Biochemist: The target is a DUF1858 domain-containing protein from Candidatus Shapirobacteria: MKKEEKLISKDMVIAELVEKYPDLAMVLVEDYGFHCIGCFASGMETLEQGAMVHGMGKEDIKVMIENLNELLMSEKNSGKSKTGN

The starting nanobody, numbered sequentially along its chain, is: QVQLVESGGGLVQAGGSLRLSCAASGRTSSVLTMGWFRQAQGKEREFVATIRLSRGETYYTNSVKGRFTISRDDATNTVYLQMNSLKPEDTAIYYCAAARVYFSNLYDDPSRYRYWGQGTQVTVSS

Structural biologist: All structures and effects on binding here are computed, so they are plausible estimates rather than measurements.

Biochemist: The first design combines Leu32Ile in CDR1 with Arg55Glu in CDR2. Leu32 rests against the target's Asn67, Glu70 and Leu71, while Arg55 forms salt bridges with its Glu66 and Glu70. Is this variant predicted to bind worse?

Structural biologist: Yes, far worse, so the starting design remains the running best. No reliable pose emerges. Placing a negative charge beside two glutamates is a likely cause, though the two substitutions cannot be separated.

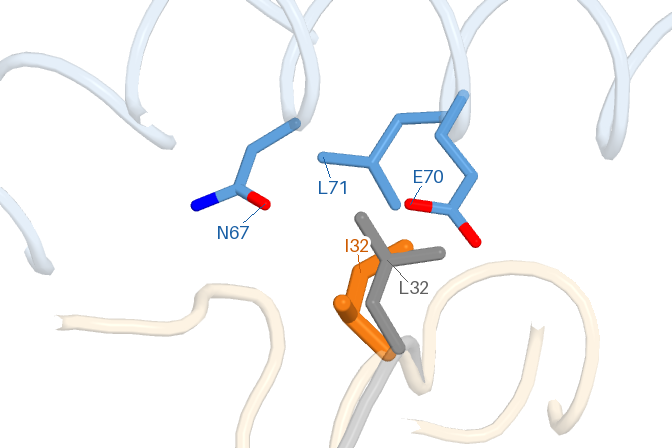
Leu32Ile near target Asn67, Glu70 and Leu71, with the old side chain gray, the new one orange and target residues blue. These views use one predicted model apiece and draw its polar contacts as dashes; a bond that most other predictions lack is treated as absent in the text.

Biochemist: Arg100 in CDR3 makes salt bridges with target Glu30 and Asp31 and touches Val27. Is Arg100Leu expected to bind more tightly or more loosely than the running best?

Structural biologist: Much more loosely, and the binder cannot be placed with confidence. Leucine has no charge to pair with those carboxylates, which probably costs an anchor.

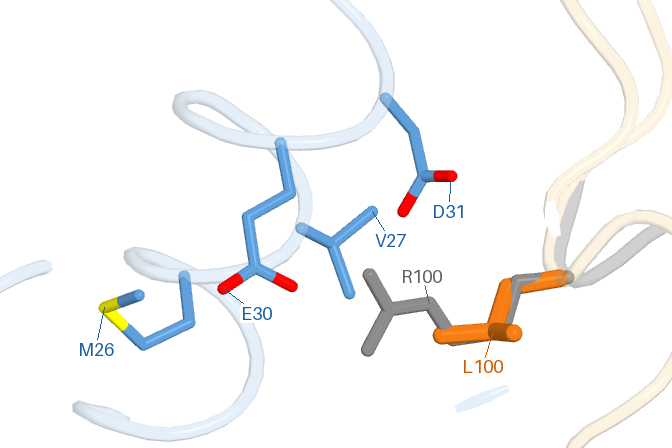
Arg100Leu with target Met26, Val27, Glu30 and Asp31.

Biochemist: Ser29 in CDR1 touches target Ser74 and hydrogen-bonds to it through the backbone, while Ser104 in CDR3 only grazes target Glu59, Asp60 and Val63. What happens to predicted affinity with Ser29Tyr and Ser104Pro?

Structural biologist: It rises, and both are carried forward. Tyr29 keeps the backbone bond and lies along target Ser74, Glu75 and Ser78. Pro104 settles against Val63, although binder Arg55 stops packing against Glu66. The aromatic ring may cover more helix and proline may stiffen the loop, but this design alone cannot divide the credit.

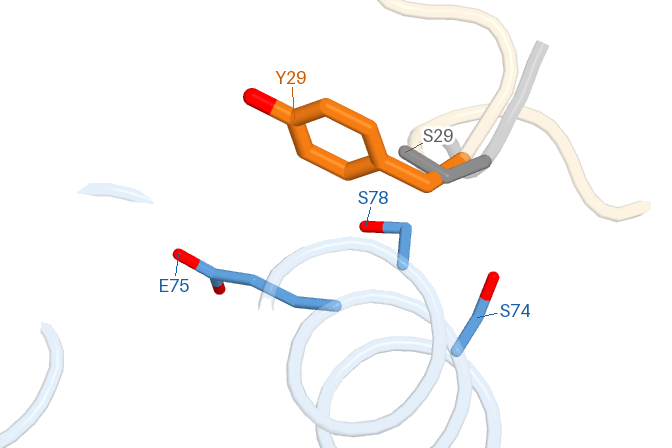
Ser29Tyr with target Ser74, Glu75 and Ser78.

Biochemist: Val101 in CDR3 sits against target Asp31, Tyr32 and Asn67. Is Val101Tyr expected to bind worse?

Structural biologist: Yes, far worse, with no dependable pose. The space that holds valine is probably too tight for a tyrosine ring.

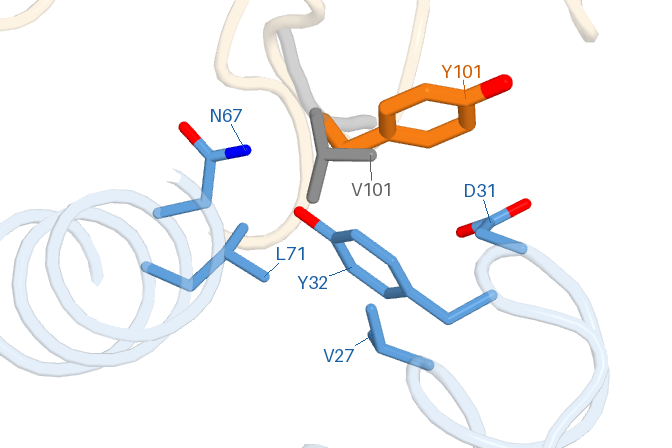
Val101Tyr with target Val27, Asp31, Tyr32, Asn67 and Leu71.

Biochemist: Ser54 in CDR2 touches and hydrogen-bonds to target Glu70. Does Ser54Lys tighten or loosen modelled binding?

Structural biologist: It tightens it, and joins the running best. Lys54 lies against Glu70 without the hydrogen bond. Elsewhere in the binder, Arg55 regains its packing against Glu66 and Arg52 loses its salt bridge to Glu70. Extra positive charge plausibly suits this acidic patch, though the lysine shows no salt bridge itself.

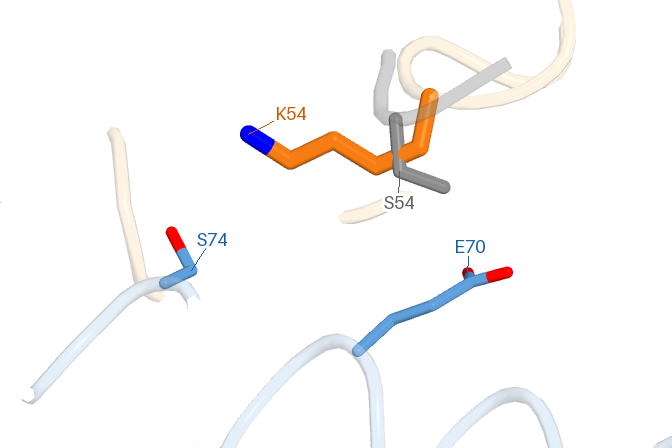
Ser54Lys with target Glu70 and Ser74.

Biochemist: What happens to computed affinity with Leu32Met, replacing the leucine against target Asn67, Glu70 and Leu71?

Structural biologist: It falls, so leucine stays. Methionine still meets Glu70 and Leu71 but loses Asn67. Leucine's branched shape may fill this spot better than a flexible, unbranched chain.

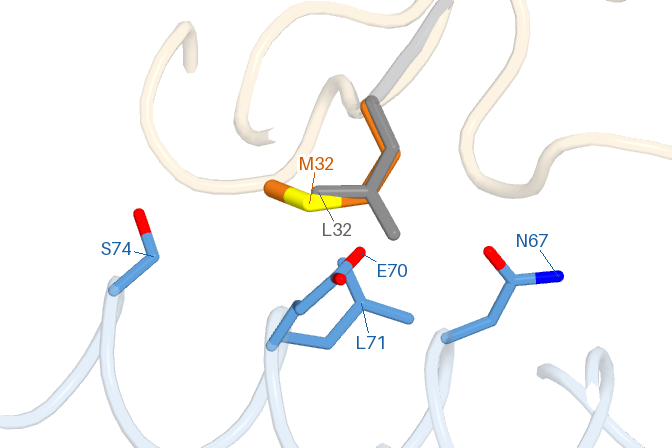
Leu32Met with target Asn67, Glu70, Leu71 and Ser74.

Biochemist: Val31 in CDR1 has no consistent contact with the target. Is Val31Gly predicted to bind worse?

Structural biologist: Yes, far worse. Glycine makes no steady contact either, but nearby binder Tyr29 loses its backbone bond to target Ser74 and its packing against Ser74 and Glu75. Valine probably supports the loop shape that presents Tyr29, so a residue can matter without touching the target.

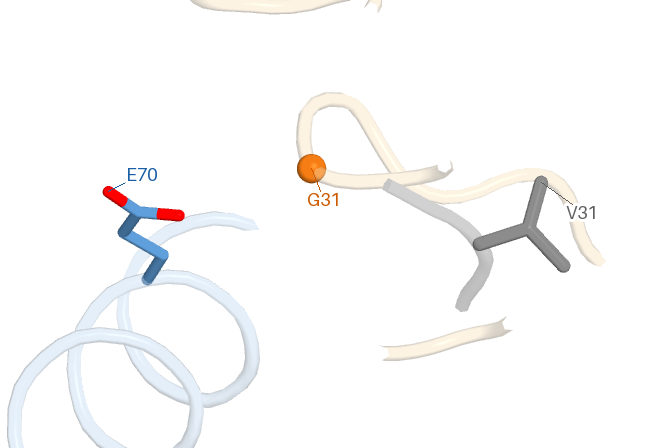
Val31Gly with target Glu70, the old binder laid onto the new pose.

Biochemist: Binder Pro104 rests on target Val63. Should we expect tighter or looser binding from Pro104Val?

Structural biologist: Looser, in the prediction. Valine touches both Glu59 and Val63 on the target, and binder Lys54 gains a hydrogen bond to target Ser74. Those contacts don't explain the decline; losing proline's backbone constraint might.

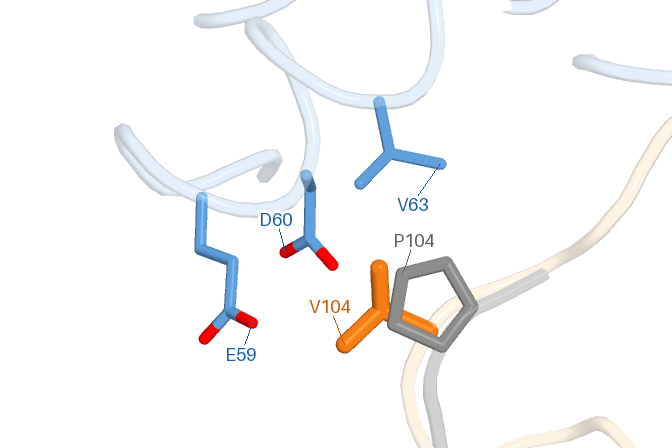
Pro104Val with target Glu59, Asp60 and Val63.

Biochemist: Ser30 in CDR1 just brushes target Leu71. What happens to predicted affinity when Ser30Gly is combined with Pro104Phe, replacing the proline on target Val63?

Structural biologist: It falls sharply. Gly30 still brushes Leu71, and Phe104 spreads over target Glu59, Asp60 and Val63. Binder Lys54 gains the bond to Ser74, but Arg100 stops packing against target Val27 and Asp31. The bulky ring may shift CDR3, or glycine may loosen CDR1, or both.

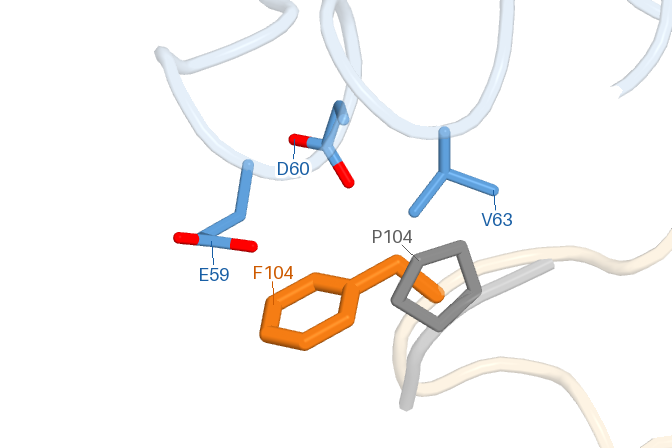
Pro104Phe with target Glu59, Asp60 and Val63.

Biochemist: Tyr102 in CDR3 touches target Val63 and makes a backbone hydrogen bond to Asn67. Is Tyr102Phe expected to bind worse?

Structural biologist: No, better, and it becomes the running best. Phe102 keeps the backbone bond but loses the Val63 contact, while binder Lys54 gains a hydrogen bond to target Ser74. The hydroxyl seems dispensable, though the local contacts don't explain the gain.

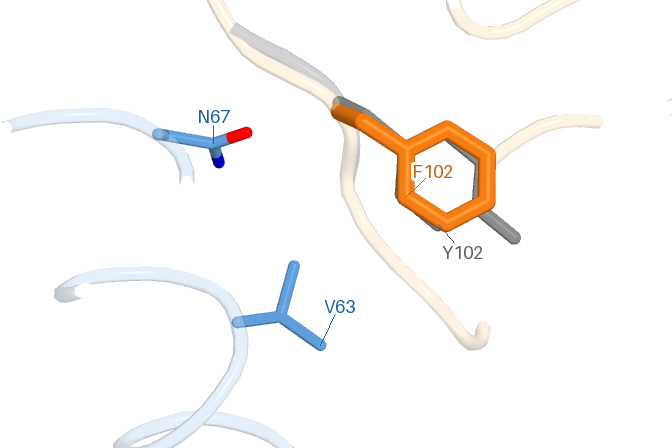
Tyr102Phe with target Val63 and Asn67.

Biochemist: Arg27 in CDR1 makes no lasting target contact. Is modelled binding tighter or looser with Arg27Lys?

Structural biologist: Neither; it is about the same, and arginine stays. Lysine also finds no steady partner, and binder Lys54 loses its bond to target Ser74. Exchanging positive residues outside the interface seems to matter little.

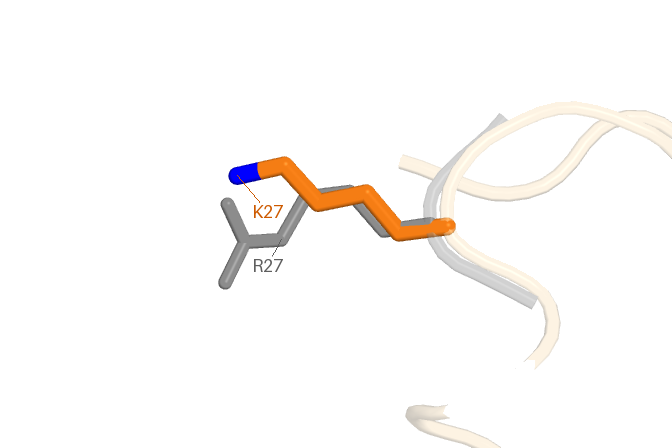
Arg27Lys, with no target residue close enough to be drawn.

Biochemist: Phe103 in CDR3 lies against target Asp31 and Tyr32. What does Phe103Met do to predicted affinity?

Structural biologist: It holds steady, and phenylalanine is retained. Methionine meets the same two residues, suggesting that a sizeable hydrophobic side chain can serve without being aromatic.

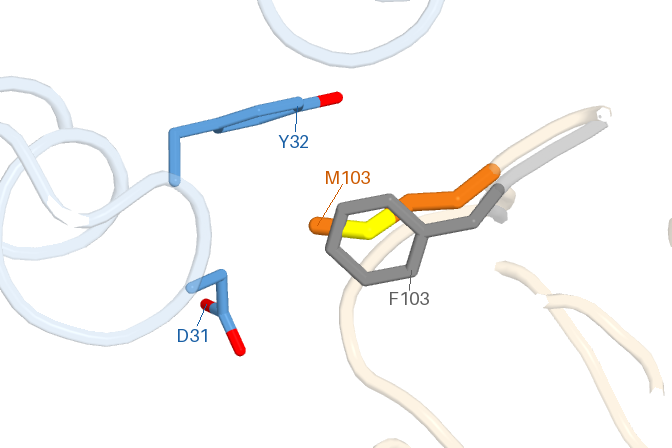
Phe103Met with target Asp31 and Tyr32.

Biochemist: Binder Arg100 now lies against target Val27, Glu30 and Asp31, with salt bridges to both acids. Is Arg100Gln predicted to bind worse?

Structural biologist: Yes, worse. Glutamine only skims target Val27, Asp31 and Leu71, and both salt bridges disappear. Polarity alone apparently cannot replace arginine's charge and reach.

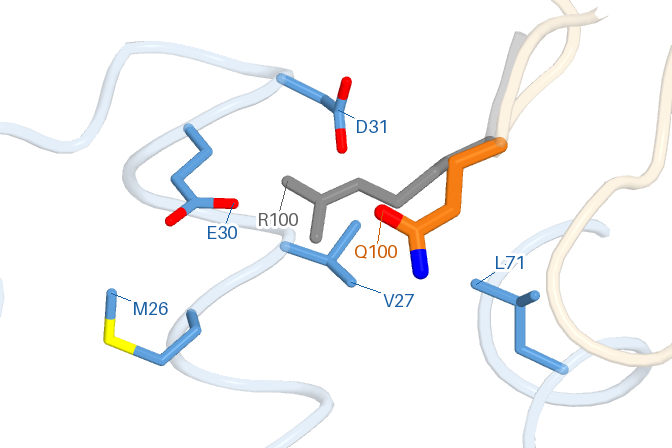
Arg100Gln with target Met26, Val27, Glu30, Asp31 and Leu71.

Biochemist: Leu32Tyr with Arg100Tyr replaces the leucine on target Asn67, Glu70 and Leu71 and the arginine paired with target Glu30 and Asp31. Is the expected binding tighter or looser?

Structural biologist: Much looser, with no trustworthy pose. Losing the salt bridges would fit the other results at binder position 100, and tyrosine may crowd the leucine's site, but their shares are unknown.

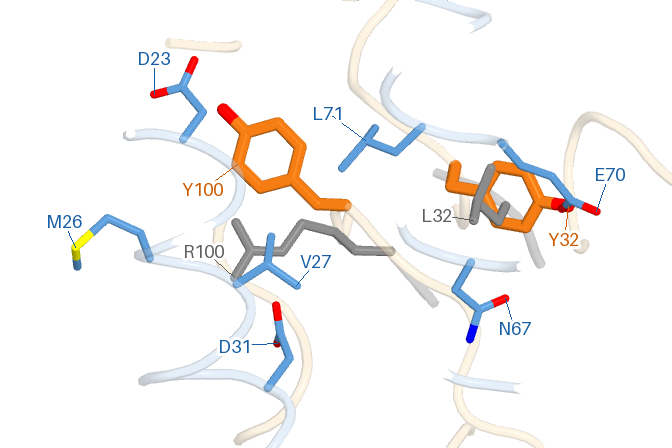
Arg100Tyr and Leu32Tyr with target Asp23, Met26, Val27, Asp31, Asn67, Glu70 and Leu71.

Biochemist: In the running best, Pro104 touches target Glu59 and Val63. What happens to computed affinity when Pro104Ser restores the original residue?

Structural biologist: It falls, even though serine keeps the Val63 contact and adds a hydrogen bond to target Asp60. This isolates a contribution from proline. Since valine also falls short, backbone rigidity is a reasonable explanation.

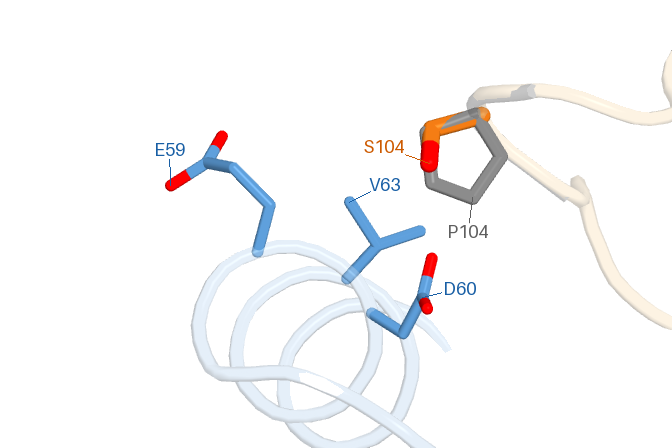
Pro104Ser with target Glu59, Asp60 and Val63.

Biochemist: Binder Tyr29 covers target Ser74, Glu75 and Ser78, with a backbone bond to Ser74. Is Tyr29Trp predicted to bind worse?

Structural biologist: No, about equally, so tyrosine stays. Tryptophan makes the same contacts, suggesting that either ring covers this stretch of helix adequately.

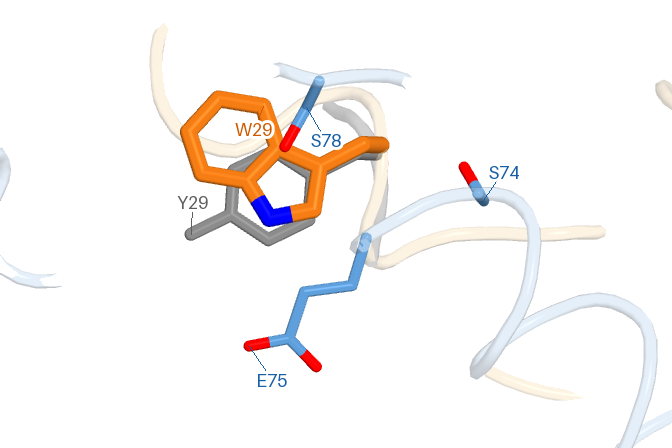
Tyr29Trp with target Ser74, Glu75 and Ser78.

Biochemist: Which design is best overall?

Structural biologist: The one carrying Ser29Tyr, Ser54Lys, Tyr102Phe and Ser104Pro. It is predicted to bind far better than the start, with a confidently modelled interface. Its sequence is: QVQLVESGGGLVQAGGSLRLSCAASGRTYSVLTMGWFRQAQGKEREFVATIRLKRGETYYTNSVKGRFTISRDDATNTVYLQMNSLKPEDTAIYYCAAARVFFPNLYDDPSRYRYWGQGTQVTVSS

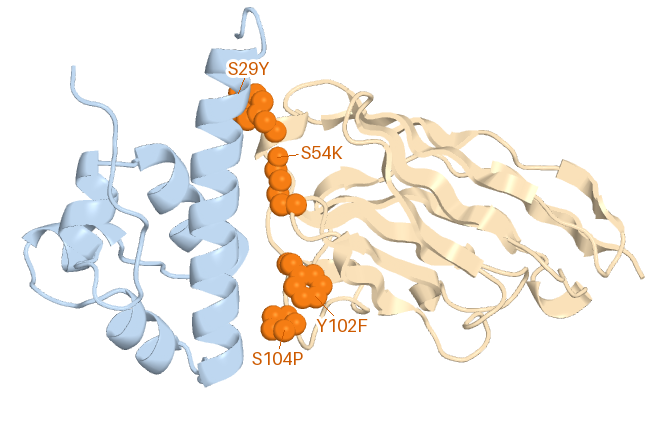
The whole final complex, target pale blue and binder pale orange, with side chains that differ from the start as orange spheres.

Biochemist: What does this target want from a binder?

Structural biologist: The predictions favor positive charge facing two acidic patches on its helices. Binder Arg100 pairs with target Glu30 and Asp31, and binder Arg114 also pairs with Asp31. At the other patch, binder Arg52 bridges to target Glu66 and Arg55 to both Glu66 and Glu70, while Lys54 lies against Glu70 and hydrogen-bonds to target Ser74.

Between the patches, they favor well-fitted hydrophobic side chains on the binder: leucine at 32, compact valine at 101, and phenylalanine or methionine at 103. Phenylalanine is preferred to tyrosine at 102, where the backbone bonds to target Asn67. At the edges, tyrosine or tryptophan suits position 29 and proline suits 104, with Val31 probably supporting CDR1.

They argue against removing the charge at binder position 100, putting a large ring at 101, using methionine at 32 or glycine at 31, and replacing Pro104, even with a residue that adds contacts. An acid at 55 also looks unfavorable, although that evidence comes only from a paired substitution.